Mutations in a minibinder against a NADAR domain-containing protein

A loop leucine, flanked by a proline and an aspartate with an arginine just beyond, marked the site on the target, a NADAR domain-containing protein. The binder had 72 residues, with three helices and a long loop after the first. All structures and outcomes described here were computed, and none was tested experimentally.

Target: MNTNLGVQPMDTVRGGFTFFWRSESPFSQWHDSEFVVDAERFICAEQYMMYGKARLFGDGETAARILAARTPKEHKALGREVRGFEGALWERERERIVYEGNHAKFTQNAGLRSALLATRGTLLVEASPLDRIWGVGLSAEDPRIQDPAKWRGLNLLGKVLTRLREDLLAAA

Starting binder: QRTPEALGRLADEIIAAVERLGIAEFDGNFNPVFDPDDPSDLADLEAMRTGGTDEDFEHLRRLLRVFREMVR

This is the structural model for those sequences.
Amino acid sequence: MNTNLGVQPMDTVRGGFTFFWRSESPFSQWHDSEFVVDAERFICAEQYMMYGKARLFGDGETAARILAARTPKEHKALGREVRGFEGALWERERERIVYEGNHAKFTQNAGLRSALLATRGTLLVEASPLDRIWGVGLSAEDPRIQDPAKWRGLNLLGKVLTRLREDLLAAA
Amino acid sequence: QRTPEALGRLADEIIAAVERLGIAEFDGNFNPVFDPDDPSDLADLEAMRTGGTDEDFEHLRRLLRVFREMVR
Repeated sequence: MNTNLGVQPMDTVRGGFTFFWRSESPFSQWHDSEFVVDAERFICAEQYMMYGKARLFGDGETAARILAARTPKEHKALGREVRGFEGALWERERERIVYEGNHAKFTQNAGLRSALLATRGTLLVEASPLDRIWGVGLSAEDPRIQDPAKWRGLNLLGKVLTRLREDLLAAA
Repeated sequence: QRTPEALGRLADEIIAAVERLGIAEFDGNFNPVFDPDDPSDLADLEAMRTGGTDEDFEHLRRLLRVFREMVR
């Protein structure tokens, strides 16, 4: 495996885990992925997540701006502008919303679906050094990443994607 | 340099600097497009701040520049 922490390496399978980070990975919320939900077109899972956030809080104006935005960076920034935001409700609903977007993403894109199913037998882990909510707060090369008791984050994205993979395998 | 240990120490410093600025929810979703020198990214970061000093903020910016280079 490559020890350079820059744009390489890609996804890494090690010790019962599939580690992923950054938009080059099929598992990233920022990975290019066209899909449709309720007749609306999305270009990445981040856009769906931020759209879902705006809808959850009744901010239709921001929801429309998110649909019109063309990059994951813009989608994330618009998500910070959602009016009426309330943290407890978001914490209750965000995993469902992320699951819904990724379900559409991975079932409507055969290559991405194949990539997700190929991780069978492992737990997906977002090895993001700074993301302690969606990732584990450690790089893939950090020795502590092999011990879940030492993770610095919740790995919510990894958990959602692992659950999605299992749901798809069960339905096949 | 770019060792996992150095990156881990930098990440800890960044989180501590974030806390000094009173940024309550820092999801660290710094996909490689975050740039502490980009005016839009800088404005977003400043909008989250509720405490600390201007020196604290500049310290966070320096740490984020180092982080950007370590992971690019």

Each design mutated the working design, meaning the best binder so far, and was compared with it.

Design 1. Val18Ala/Phe30Thr tightened the binder's predicted hold on the target. Position 18, in helix 1, had no steady target contact before or after. Loop residue Phe30 also had none, whereas the smaller, polar threonine grazed target Trp21, Trp30 and Lys76. Elsewhere, binder Asn31 lost its packing on target Trp30, and binder Phe67 its packing on target Trp21. These contacts did not explain the gain. Both mutations were carried forward.

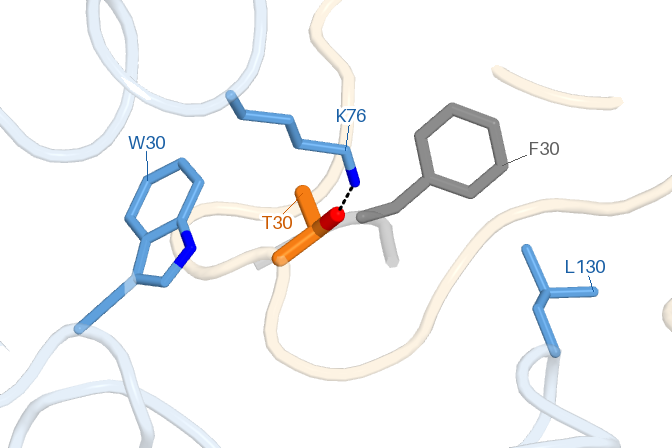
Phe30Thr near target Trp30, Lys76 and Leu130, with the old side chain in gray, the new one in orange and target residues in blue. Here and below, any dashes link polar atoms that lie close in one sampled model; the description keeps to bonds found in a majority of the models.

Design 2. Asp12Ser/Ile15Gln was predicted to reduce binding greatly, and no reliable bound structure emerged. In helix 1, Asp12 had formed salt bridges with target Arg132 and Arg152, while Ile15 had packed against Arg132. Serine lacks the charge and glutamine is more polar than isoleucine, so both ways of holding these arginines were probably weakened.

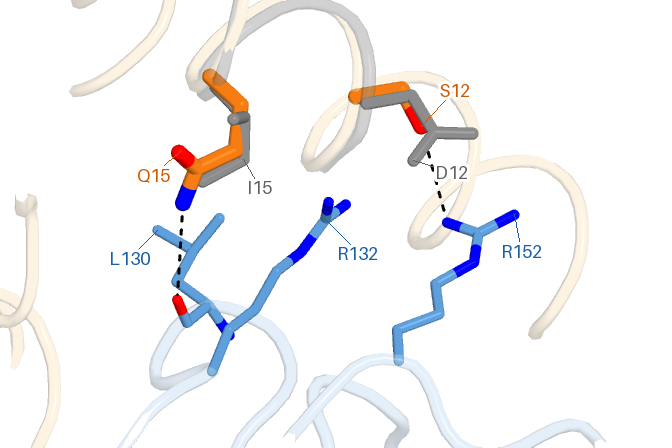
Asp12Ser/Ile15Gln with target Leu130, Arg132 and Arg152.

Design 3. Asp12Asn/Phe34Val yielded a binder expected to grip far less firmly than the working design, with no dependable placement on the target. Loop residue Phe34 had only brushed target Arg80. Asparagine resembles aspartate in size but is neutral, which pointed to the lost salt bridges with target Arg132 and Arg152 as the likelier cause.

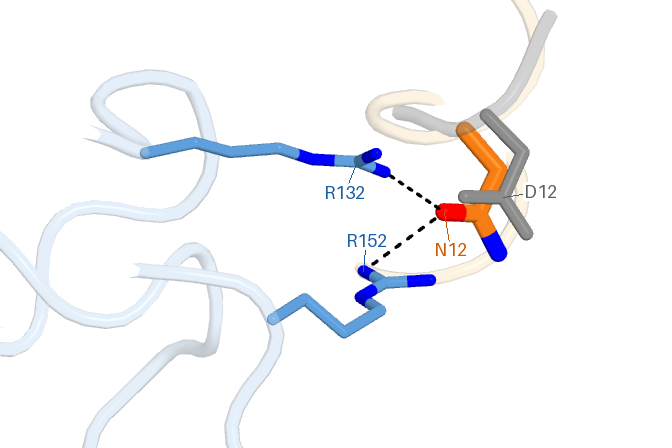
Asp12Asn with target Arg132 and Arg152.

Design 4. Of the working design and the Ala11Phe/Ser40Asn variant, the better predicted binder was by far the working design. The variant could not be placed with confidence. Ala11, in helix 1, had lightly touched target Pro129 and Leu130, and Ser40, in helix 2, had done the same with target Lys73. A phenyl ring may have been too bulky so close to the target loop.

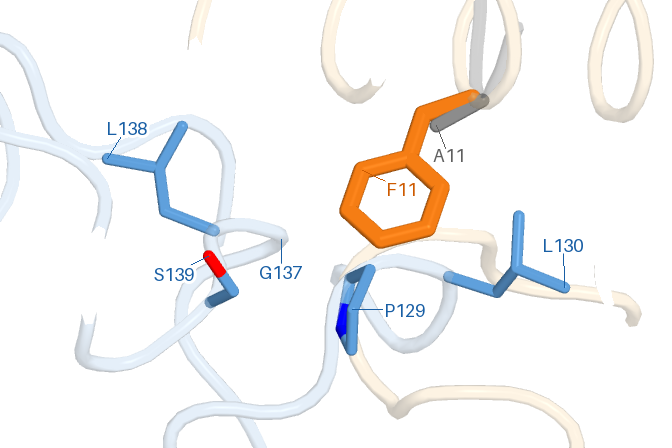
Ala11Phe, with the variant laid onto the earlier design's pose, beside target Pro129, Leu130 and Ser139.

Design 5. Pro4Arg/Ser40Glu appeared in the model to impair binding. Pro4, in helix 1, had packed against target Glu141, Asp142 and Pro143. Arginine lost the Asp142 contact and formed no salt bridge with either acid. Binder Glu40, like the serine before it, only skimmed target Lys73. Binder Ala11 gained packing on target Pro129, but neither new charge found a partner.

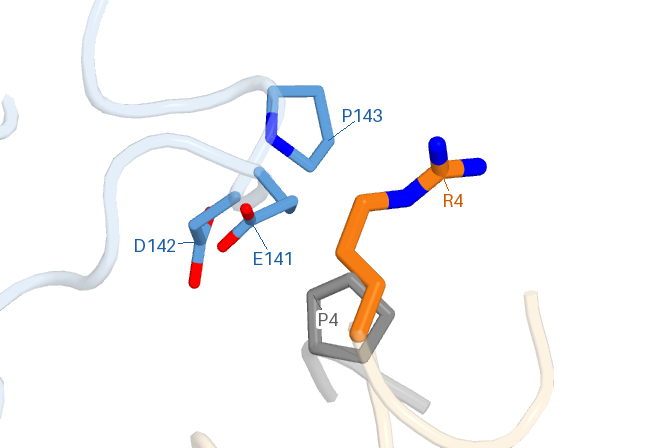
Pro4Arg with target Glu141, Asp142 and Pro143.

Design 6. With Pro4Glu/Leu64Tyr, the predicted interaction was undermined. Binder Glu4 kept target Glu141 and Asp142 but lost Pro143. In helix 3, Tyr64 packed on target Leu130, which leucine had only grazed. Binder Ile15 also gained that contact, while binder Asp27 came close to the like-charged target Asp131. Both charges tried at position 4 had now shed a contact, suggesting that compact proline fitted this patch better.

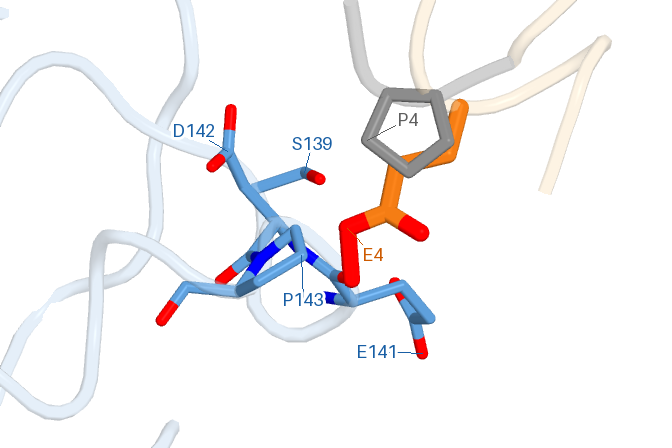
Pro4Glu with target Glu141, Asp142 and Pro143.

Design 7. Leu7Ile/Asp44Lys made the modelled hold much looser. Position 7, in helix 1, packed on target Pro129 with either side chain. In helix 2, Lys44 still lay against target Arg80, but a like charge had replaced the aspartate's salt bridge, a plausible source of the decline. Binder Asp12 also lost its bridge to target Arg132, and binder Met48 and Val33 lost packing on target Arg80 and Trp21, respectively. New packing on target Leu130 and Trp30 did not compensate.

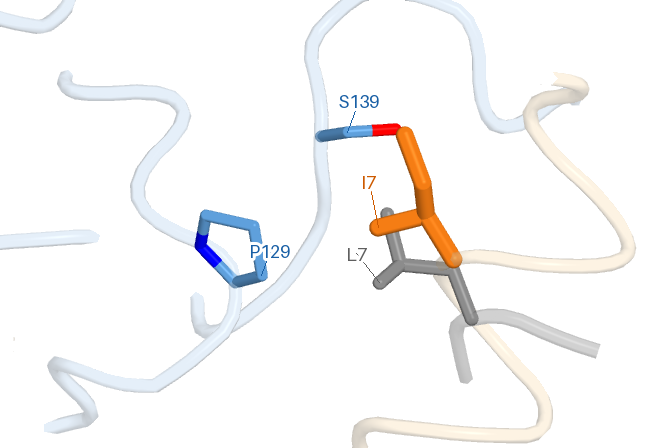
Leu7Ile with target Pro129 and Ser139.

Design 8. Glu5Lys/Ile14Tyr was predicted to weaken binding sharply and gave no trustworthy complex. Both positions lay in helix 1, where Glu5 had made no steady target contact and Ile14 had packed on target Leu130. The larger tyrosine may have spoiled that hydrophobic fit, although the charge reversal could also have contributed.

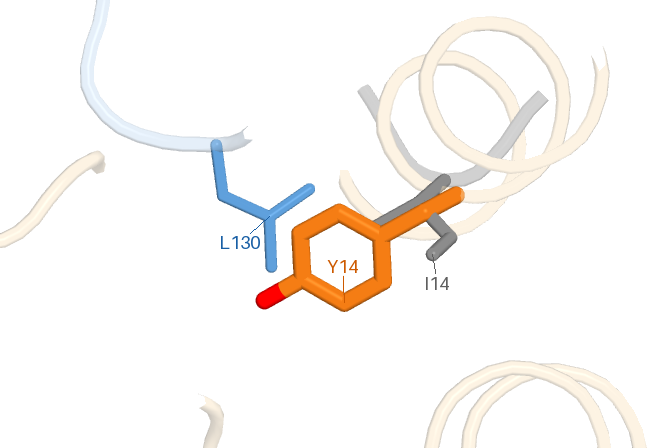
Ile14Tyr with target Leu130.

Design 9. Phe26Glu/Gly28Ile, both in the long loop, produced a binder expected to grip more firmly, in a shifted pose. Phe26 had packed on target Leu130, whereas Glu26 packed on target Ile133 and made a backbone hydrogen bond to target Lys76. Gly28 had brushed target Glu126, Ser128 and Asp131, while Ile28 brushed Leu130. Binder Asp27 and Asn29 gained packing on target Arg80 and Leu130, respectively, and binder Gly8 gained a backbone hydrogen bond to target Arg152. The benefit probably came from this broader rearrangement. Both mutations were carried forward.

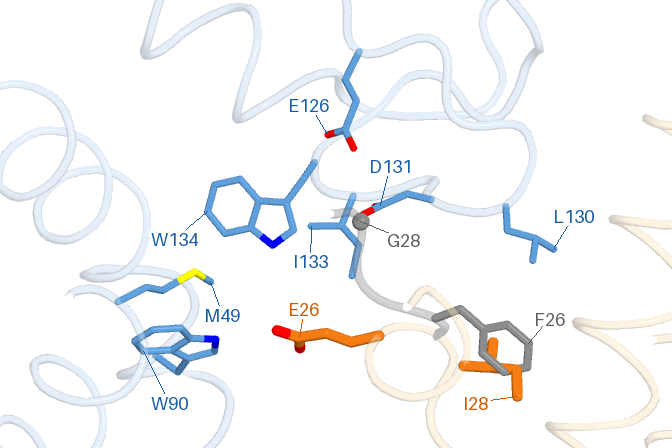
Phe26Glu/Gly28Ile with target Trp90, Glu126, Leu130, Asp131 and Ile133.

Design 10. Between Glu25Asp/Phe67Trp and the working design, the prediction strongly favored the working design. In the loop, the shorter Asp25 lost the glutamate's light contacts with target Leu130 and Arg132. In helix 3, Trp67 added target Trp21 to the packing that phenylalanine had made on Pro129 and Leu130. The pose shifted, however, costing hydrogen bonds to target Arg152 and Ser28 and the packing of binder Pro4 on target Pro143. The larger ring may have displaced the binder.

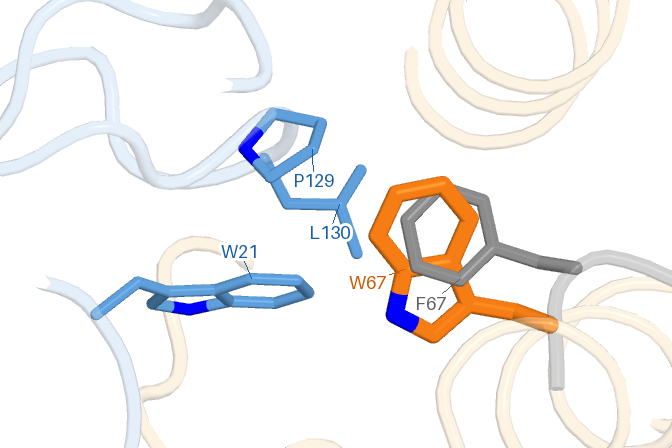
Phe67Trp with target Trp21, Pro129 and Leu130.

Design 11. Thr30Phe/Val33Asn appeared in the model to enhance binding. In the loop, Thr30 had come to rest against target Lys76, and the restored phenylalanine packed on target Leu130 instead. Asn33 gave up the valine's slight contact with target Trp21, on which binder Pro32 now packed. Binder Asn29 traded target Leu130 for a hydrogen bond to Lys76, and binder Glu25 gained packing on target Ile133, while hydrogen bonds to target Arg152 and Ser28 were lost. Phe30 had lacked steady contact at the start, so its value probably depended on the rearranged loop. Both mutations were carried forward.

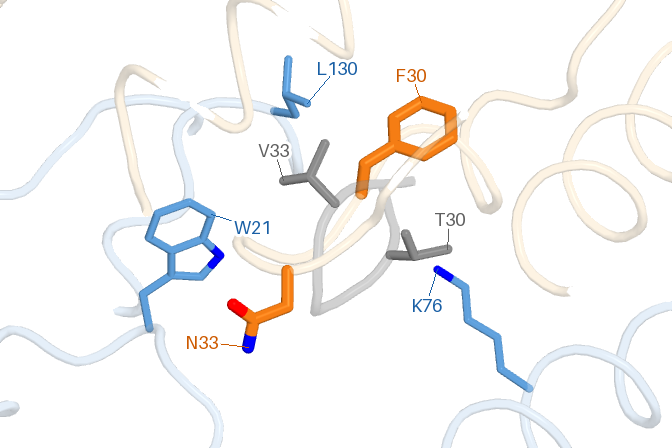
Thr30Phe/Val33Asn with target Trp21, Lys76 and Leu130.

Design 12. Leu7Val/Ile28Leu weakened the computed interaction. Binder Val7 still packed on target Pro129, and loop position 28 still grazed target Leu130 and Asp131, so the contacts offered no explanation. Valine, like isoleucine in design 7, branches next to the backbone and may have suited helix 1 less well than leucine.

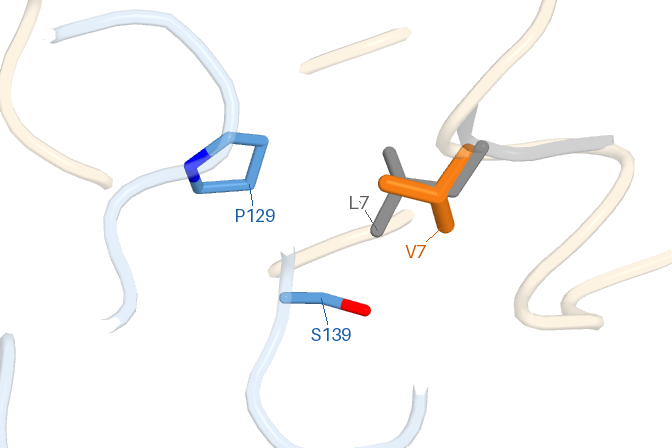
Leu7Val with target Pro129 and Ser139.

Design 13. Asp12Gln/Ile15Gln left the predicted hold far looser. Binder Gln15 preserved the packing on target Arg132, but Gln12 made only glancing contact with target Arg132 and Arg152 in place of two salt bridges. Binder Asp27 also lost its packing on target Arg80. All three neutral replacements of Asp12 had thus accompanied large declines, implicating its charge, although none was tested alone.

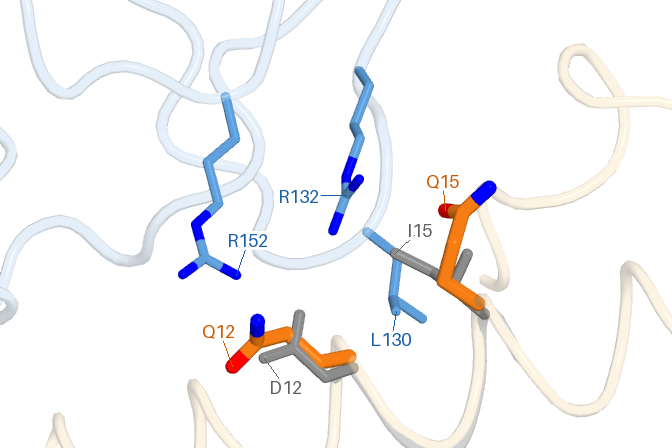
Asp12Gln/Ile15Gln with target Leu130, Arg132 and Arg152.

Design 14. Glu19Arg/Met70Phe was predicted to strengthen binding. In helix 1, Glu19 had made no steady target contact, and Arg19 sat near the like-charged target Arg132. Position 70, in helix 3, had no steady contact with either side chain, and binder Glu25 lost its packing on target Ile133. The contacts did not account for the improvement. Both mutations were carried forward.

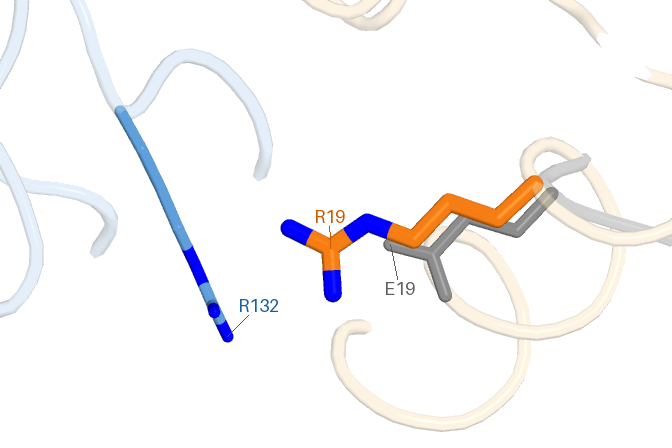
Glu19Arg with target Arg132.

Design 15. Ala11Gln/Arg72Tyr gave a binder expected to grip far less firmly, and its position on the target was unresolved. The binder's terminal Arg72 had made no steady contact, while Ala11 had lain lightly against target Pro129 and Leu130. As with phenylalanine in design 4, a larger side chain at position 11 may have lacked room.

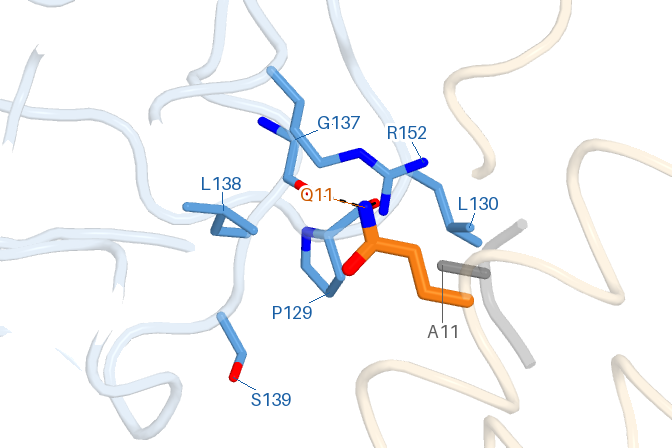
Ala11Gln with target Pro129, Leu130, Ser139 and Arg152.

Design 14 was the best overall, with a confidently modelled interface and far better predicted binding than the start. It carried Val18Ala/Glu19Arg/Phe26Glu/Gly28Ile/Val33Asn/Met70Phe.

Final binder: QRTPEALGRLADEIIAAARRLGIAEEDINFNPNFDPDDPSDLADLEAMRTGGTDEDFEHLRRLLRVFREFVR

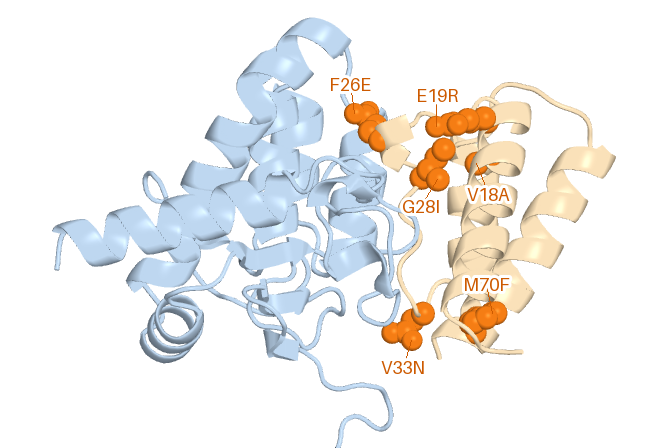
The whole final complex, with the target in pale blue, the binder in pale orange and side chains that differ from the start as orange spheres.

The predictions favored a hydrophobic cover over target Pro129 and Leu130, supplied by binder Leu7, Ile14, Phe30 and Phe67, with a small alanine at position 11. Binder Pro32, Phe67 and Val71 covered target Trp21, and binder Pro4 fitted against target Glu141, Asp142 and Pro143.

Around this core, the predictions favored acidic side chains facing the target's basic ones. Binder Asp12 bridged target Arg132 and Arg152, supported by Ile15 packing on Arg132. Binder Asp41 paired with target Lys73, and binder Asp44 with target Arg80, on which binder Met48 also packed. In the final loop, binder Glu26 formed a salt bridge with target Lys53 and a hydrogen bond to target Trp90, while binder Asn29 hydrogen-bonded to target Lys76.

Because every design changed two residues, individual effects remained inferences. With that limit, the predictions argued against neutralizing binder Asp12, reversing the charge of Asp44, enlarging Ala11, Ile14 or Phe67, placing a charge at position 4, or replacing Leu7 with valine or isoleucine.